# Fitting a minibinder to a helix and loop of a bacterial tautomerase

The surface this binder covers on its target, a bacterial tautomerase, runs along an exposed helix and into the loop that follows. The helix displays polar side chains such as serine, glutamine and asparagine. The loop is less polar, with proline, leucine and alanine, and leads into another short helical stretch.

Target sequence: MPLIQVDAPLGDLDKSKQDALMSQLSNAVLTAEGAPLASAGAQSLVWAHFNEKPQGTFYVGGVPLDKPPFRIAVTTPQGALSDETRTSLVAEIGRIVDDFVGPHEDRLNHWAMLYEVTDGGWAGAGQIFRLGDIQKAMDITAA

Starting minibinder, 85 residues: SFAQILRYLQRLLAQLENLEYSEANLRQYLEEFYEMLEQLYEYYDENDDDDDDDREQIEQIFQVIERAIQIVEQKLEEYEDDDNQ

The predicted pose of the binder on its target:
Amino acid sequence: MPLIQVDAPLGDLDKSKQDALMSQLSNAVLTAEGAPLASAGAQSLVWAHFNEKPQGTFYVGGVPLDKPPFRIAVTTPQGALSDETRTSLVAEIGRIVDDFVGPHEDRLNHWAMLYEVTDGGWAGAGQIFRLGDIQKAMDITAA
Amino acid sequence: SFAQILRYLQRLLAQLENLEYSEANLRQYLEEFYEMLEQLYEYYDENDDDDDDDREQIEQIFQVIERAIQIVEQKLEEYEDDDNQ
């Protein structure tokens, strides 16, 4: 049950590229959590936001850039990822971002930031969602 | 229900046709589709006496999964051709 947030300047990606990027990032995170991609339950519980900000409001080294790096934040429940799956996930995110914006010669084209919500801190419809119930709803099989 | 499964898979098929996927996504989908096909064959064999309505929906599910496999395999061939440098 992840949330994916991408911060990018308004107009840097057209709508069709945004849709493809967000689909590929969503599937990368589902795979890292061990969820089947063809599961309706898993797909309903991966949420993603493409956050466009005004042009000229992204700073590196205190200066605005025309082609700033993207910020990608992935939030998962505590215990949903391991050191191994985090490593695989950030590698896949890097490949995906390179395909959409190309590698930069002199700097990174993105940061990937991985957050965890403490078990018992994720809620919806007035109910707390625990990791085991989340994973069952996403068709994740216990090892 | 089989009707809900069929409706979801038809929507997924349209997504596979219209969205750009990474090689890793496509390989994962392909593996999952073959597993689904195998499970559906086992169900069909064990439930030969089932309602005619269920059998028709199961047959449509087979067709959608097979089309999805064809699309994914075709897209993966494009990646293999591009790797020749």

Every structure and outcome here is a computed prediction, and none has been tested in the lab.

At the start, the binder's first helix brings Tyr8 and Leu12 to the target loop around Ala38. Its second helix meets the same loop through Gln28, Tyr29 and Glu32, while binder residues Glu20, Ser22 and Asn25 reach the target's helices. Each mutant is built on the running best and compared with it. Substitutions always refer to the binder.

## Tyr8→Lys

Tyr8→Lys, in the first helix, ranks worse than the starting design. The tyrosine lies against the target's Ala38, Ser39 and Ala40 and hydrogen-bonds to the Ala38 backbone. With lysine, the binder can no longer be placed reliably. A flexible, charged chain is probably a poor replacement for a flat ring over such small residues.

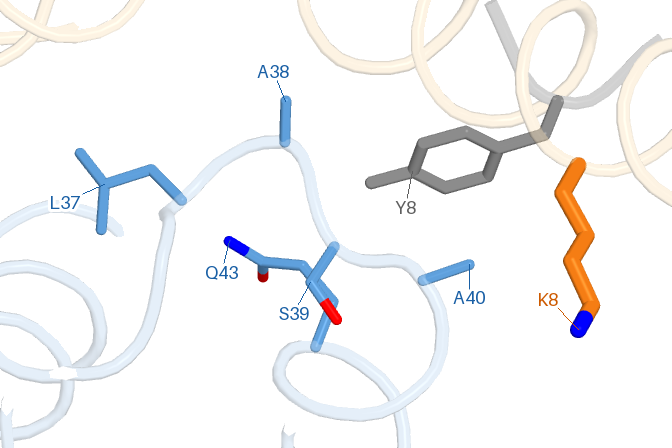
Tyr8→Lys beside target residues Ala38, Ser39 and Ala40, with the old side chain in gray, the new one in orange and the target in blue. Here and below, any dashes link polar atoms that lie close in one sampled model; the text counts only contacts that most of the models share.

## Tyr8→Phe

At the same position, Tyr8→Phe is predicted to be beneficial and becomes the running best. Removing the hydroxyl gives up the hydrogen bond, but the ring still covers the target's Ala38, Ser39 and Ala40 and now reaches Gln43. The binder's Phe33 also comes into contact with Ala38. Taken with the lysine result, this suggests that the ring matters more than the hydrogen bond.

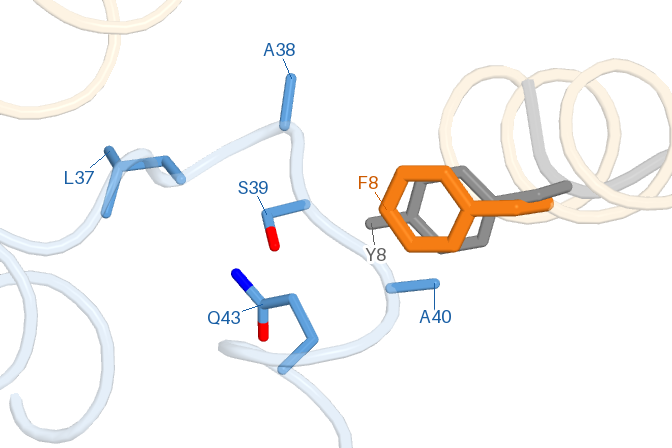
Tyr8→Phe with the target's Ala38, Ser39, Ala40 and Gln43.

## Glu32→Arg

The Glu32→Arg mutant, altered in the second helix, ranks far worse. Glu32 rests against the target's Pro36 and Leu37 and hydrogen-bonds to the backbone of Leu37 and Ala38. A carboxylate is well suited to accepting bonds from backbone NH groups, whereas arginine is a donor, longer and opposite in charge. That mismatch may be why no dependable binding arrangement emerges.

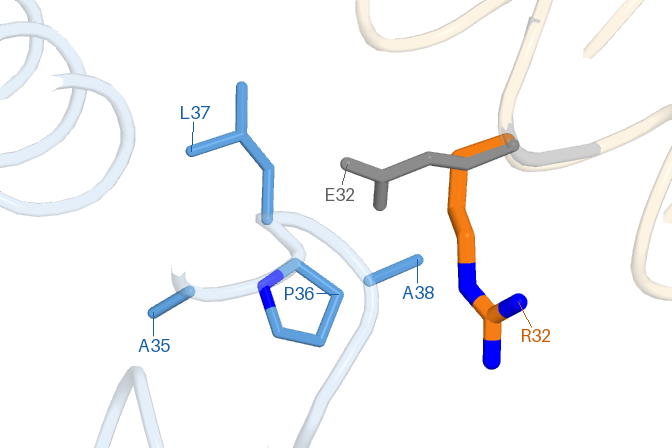
Glu32→Arg, overlaid on the earlier pose, near target residues Pro36, Leu37 and Ala38.

## Gln28→Tyr

One helical turn away, Gln28→Tyr is expected to hurt badly. The glutamine sits against the target's Leu37, and with tyrosine the position of the whole binder becomes uncertain. An aromatic ring might seem a natural partner for leucine, but this spot may lack room for one.

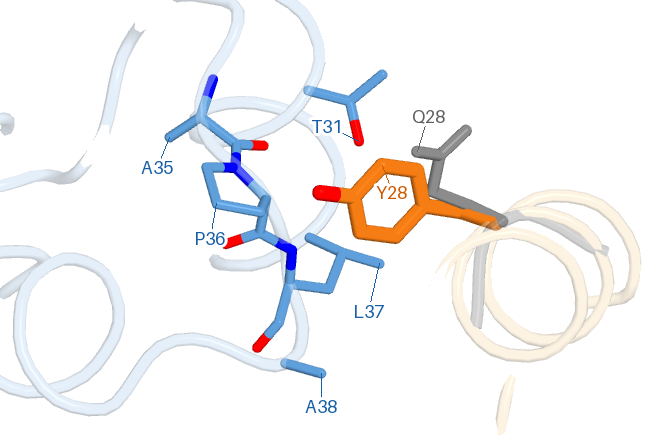
Gln28→Tyr, superimposed on the earlier pose, with the target's Thr31, Pro36 and Leu37.

## Gln15→Lys

Gln15→Lys is predicted to be neutral. Neither side chain makes a lasting contact with the target from this first-helix position, so the added charge has no obvious partner there. The running best keeps Gln15.

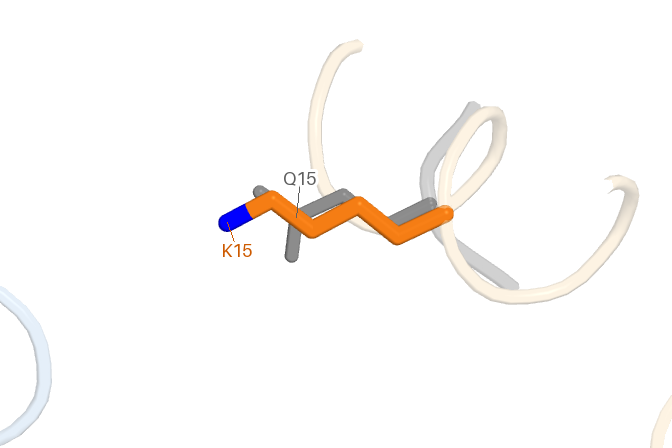
Gln15→Lys, with no target residue near enough to draw.

## Ser22→Pro and Ile71→Val

Together, Ser22→Pro and Ile71→Val rank better, and both are carried forward. Ser22 lies in the loop between the binder's first two helices. It began with a hydrogen bond to the target's Glu92, but in the running best it only grazes Glu92 and Gln24. Proline settles against Gln24, and the binder's neighboring Tyr21 gains a hydrogen bond to target Ser23.

Proline restricts the backbone and may steady this loop. Position 71, in the third helix, has no regular target contact with either residue. The loop change is thus the more tempting explanation, but neither substitution is tried alone.

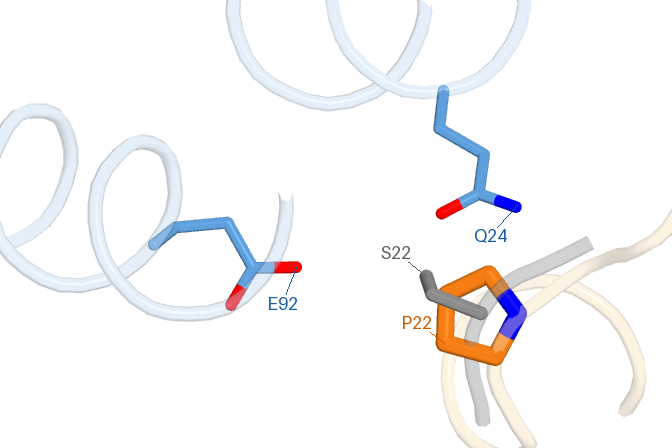
Ser22→Pro beside the target's Gln24 and Glu92.

## Glu20→Pro

In the same binder loop, Glu20→Pro leaves the ranking about where it was and is not kept. Glu20 hydrogen-bonds to the target's Gln24 through its backbone, and proline preserves that bond. The ring adds a contact with target Ala20, but to no clear predicted benefit.

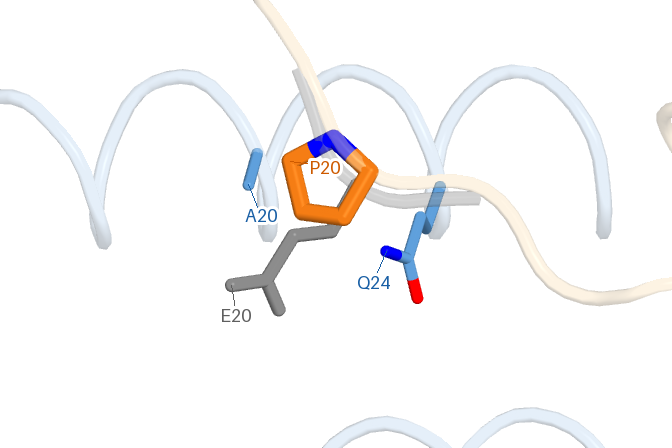
Glu20→Pro next to target residues Ala20 and Gln24.

## Asn25→Gln

With Asn25→Gln, early in the second helix, the binder is predicted to bind more tightly, and this mutant becomes the running best. The asparagine hydrogen-bonds to the target's Asn27 and touches Leu37. Glutamine loses the Leu37 contact, but keeps the bond to Asn27, lies against that residue and adds a hydrogen bond to the backbone of target Gln24. One extra methylene seems to give the same amide a better reach to the target helix.

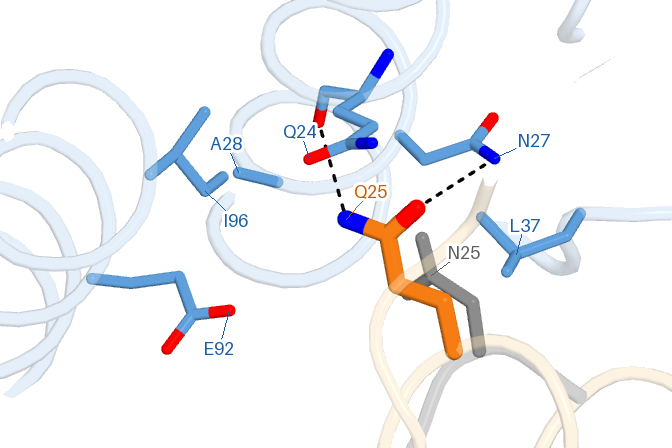
Asn25→Gln among target residues including Gln24, Asn27 and Leu37.

## Glu17→Arg and Glu20→Pro

Pairing Glu17→Arg with Glu20→Pro makes no appreciable difference to the ranking, so neither is adopted. Position 17, in the first helix, has no persistent target contact before or after the charge reversal. Pro20 again touches the target's Ala20 and retains the backbone bond to Gln24.

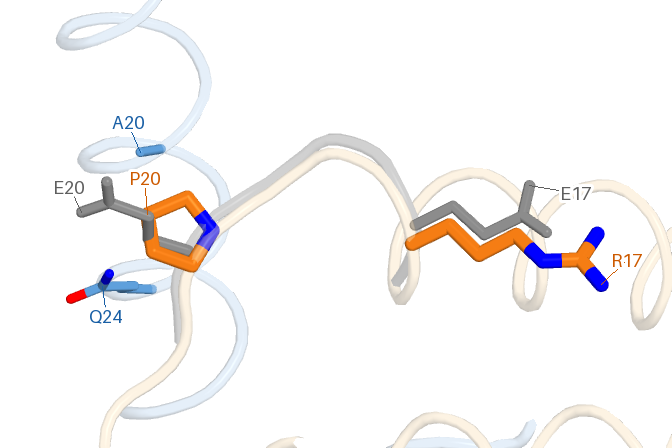
Glu17→Arg and Glu20→Pro, shown with the target's Ala20 and Gln24.

## Phe33→Leu

Phe33→Leu, in the second helix, is predicted to be strongly deleterious. The phenylalanine presses against the target's Ala38. Leucine holds no consistent contact with the target, and the binder adopts a different pose. Being hydrophobic is apparently not enough here: the ring's reach and shape may be needed to meet Ala38, or to brace the binder's own helices.

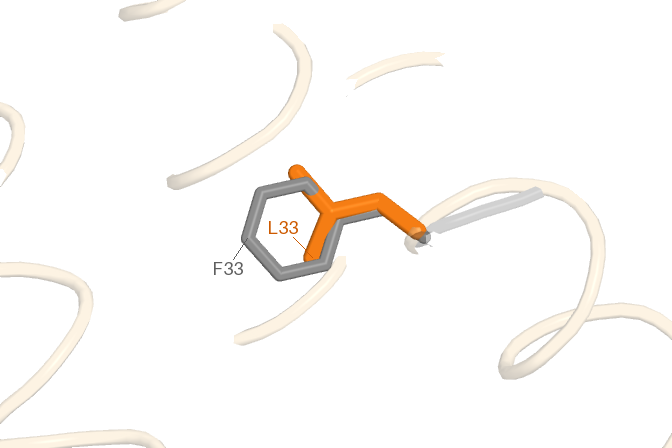
Phe33→Leu, with the old binder overlaid on the new pose and no target residue close enough to show.

## Tyr29→Phe and Glu32→Asn

The double mutant Tyr29→Phe, Glu32→Asn ranks far below the running best, and its placement on the target is unresolved. In the running best, Tyr29 hydrogen-bonds to the target's Asn27 and covers Leu37 and Ala38, while Glu32 bonds to the backbone of those two loop residues.

Phenylalanine lacks the hydroxyl for the first interaction, and asparagine is shorter than glutamate and uncharged. Either loss could matter. The arginine mutant already shows that position 32 is sensitive, but this pair cannot tell us how much the Tyr29 hydroxyl contributes.

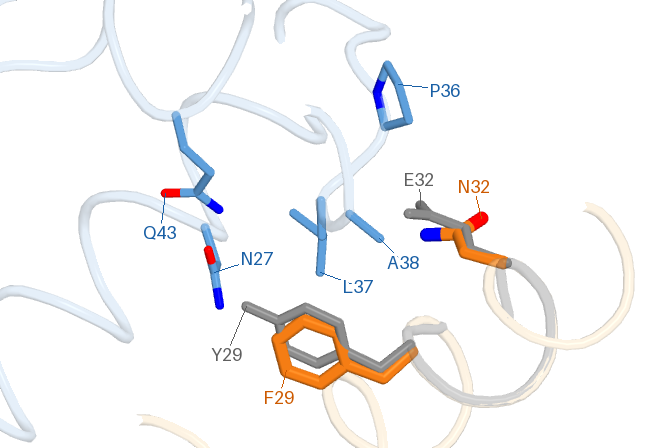
Tyr29→Phe and Glu32→Asn, laid over the earlier pose, near the target's Asn27, Pro36, Leu37 and Ala38.

## Ile58→Val

No real change is predicted for Ile58→Val. It trims one methyl group from a third-helix residue that does not engage the target in either form. Isoleucine stays.

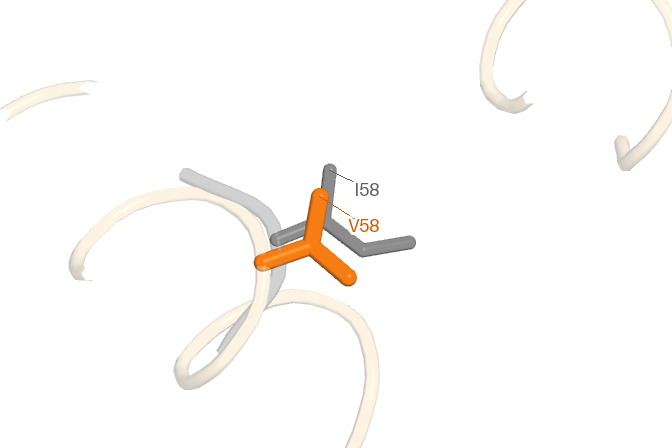
Ile58→Val, with no target residue within drawing distance.

## Glu20→Pro on its own

Tried alone on the current running best, Glu20→Pro is again predicted to be neutral. The backbone bond to the target's Gln24 survives and the contact with Ala20 reappears. An extra contact evidently need not mean a better design.

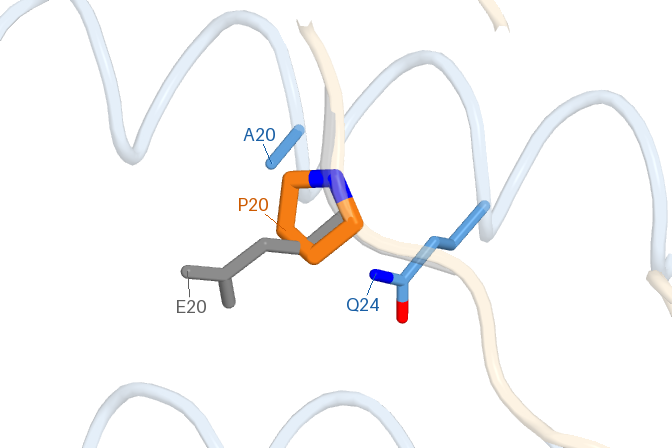
Glu20→Pro with Ala20 and Gln24 of the target.

## Glu20→Pro and Glu42→Gln

Combining Glu20→Pro with Glu42→Gln gives a mutant that ranks level with the running best and does not replace it. Proline meets the target's Ala20 and Gln24 as before. Glu42→Gln removes a charge from the second helix, at a position with no sustained target contact either way.

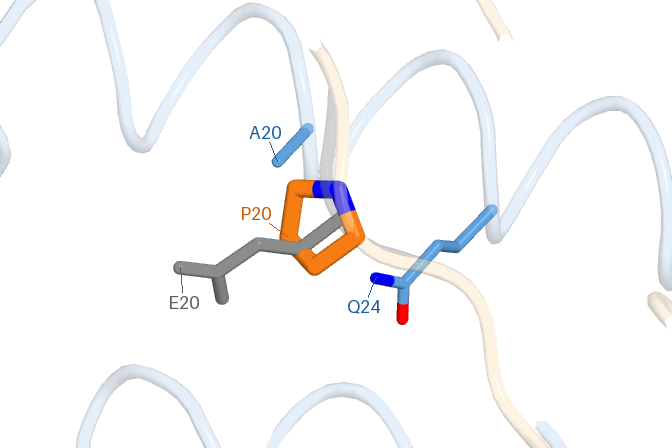
The Glu20→Pro substitution of this pair, beside target Ala20 and Gln24.

## Ile58→Val and Ala68→Ser

Ile58→Val with Ala68→Ser is expected neither to help nor to hurt. Both sit in the third helix, and neither the old nor the new side chains make steady contact with the target. The running best is unchanged.

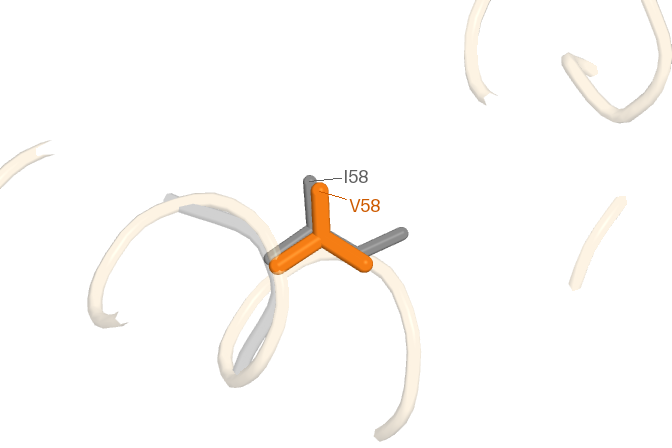
Ile58→Val from this pair, with no target residue nearby to draw.

## Glu46→Asp

The Glu46→Asp mutant ranks about the same and is set aside. Aspartate keeps the negative charge on a shorter side chain, and neither residue works at the interface from this part of the second helix.

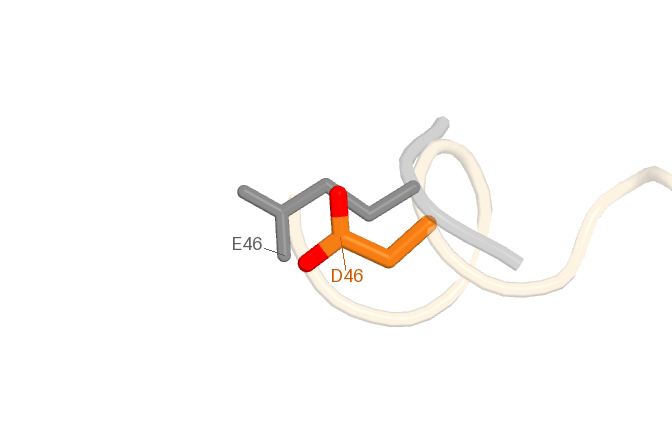
Glu46→Asp, too far from the target for any of its residues to be drawn.

## Glu20→Ser

For Glu20→Ser the prediction is neutral, so glutamate remains. Serine keeps the backbone hydrogen bond to the target's Gln24 and adds another bond to the same residue. Glutamate, proline and serine all rank alike here, which suggests that the shared backbone interaction matters more than the side chain.

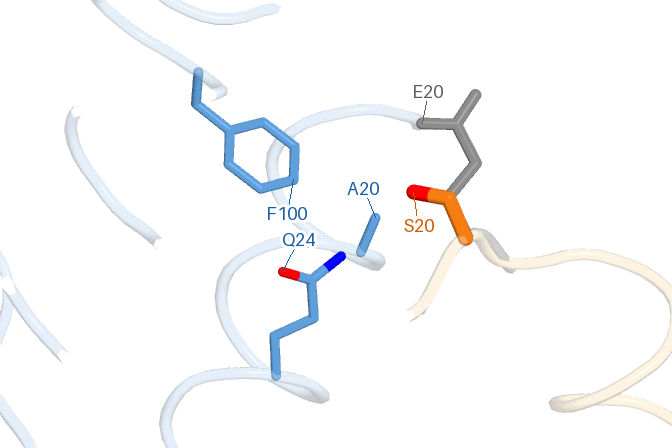
Glu20→Ser near the target's Ala20, Gln24 and Phe100.

## Met36→Arg and Gln57→Thr

Met36→Arg and Gln57→Thr together leave the ranking essentially unmoved, and neither is retained. Met36, in the second helix, only brushes the target's Ala38, whereas arginine hydrogen-bonds to its backbone. Position 57, in the third helix, has no stable target contact with either side chain. The contacts do not explain why the new bond brings no net gain.

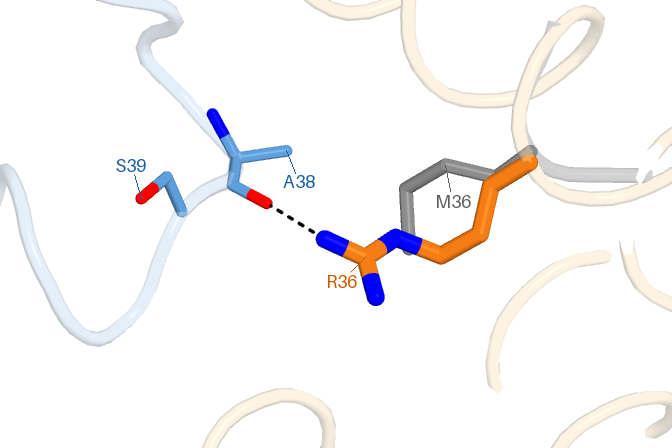
Met36→Arg beside target residues Ala38 and Ser39.

## What this target wants from a binder

The best design overall carries Tyr8→Phe, Ser22→Pro, Asn25→Gln and Ile71→Val. It ranks far better than the start, and its interface is predicted with confidence.

Final sequence: SFAQILRFLQRLLAQLENLEYPEAQLRQYLEEFYEMLEQLYEYYDENDDDDDDDREQIEQIFQVIERAIQVVEQKLEEYEDDDNQ

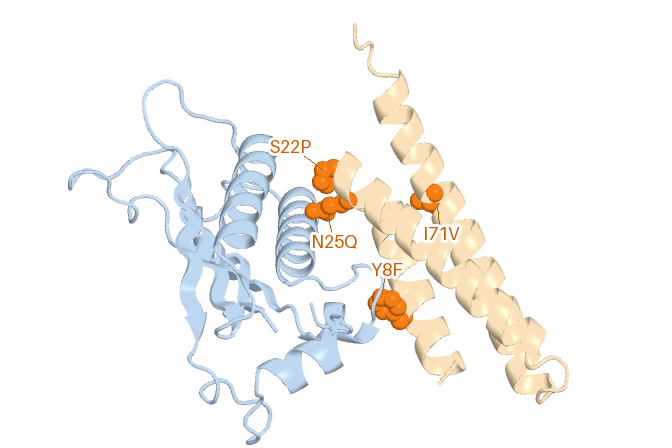
The final complex, with the target in pale blue, the binder in pale orange and side chains that differ from the start as orange spheres.

The predictions favor a binder that closely surrounds the target loop at Leu37 and Ala38. On the binder, that means phenylalanine at 8 and 33, supported by Leu12 and Tyr29, and a glutamate at 32 to hydrogen-bond with the loop's backbone. Gln28 lies against target Leu37 and, in the final design, also bonds to Thr31.

Along the target helix, they favor well-placed hydrogen bonds: binder Gln25 to the Gln24 backbone and Asn27, Tyr29 to Asn27, and Tyr21 to Ser23. Proline suits binder position 22, though it is only seen alongside Val71. Position 20 tolerates several side chains that keep its backbone bond to Gln24.

They disfavor lysine at binder position 8, tyrosine at 28, arginine at 32, leucine at 33, and Phe29 combined with Asn32. The mutants that alter only positions away from the interface are predicted to make little difference.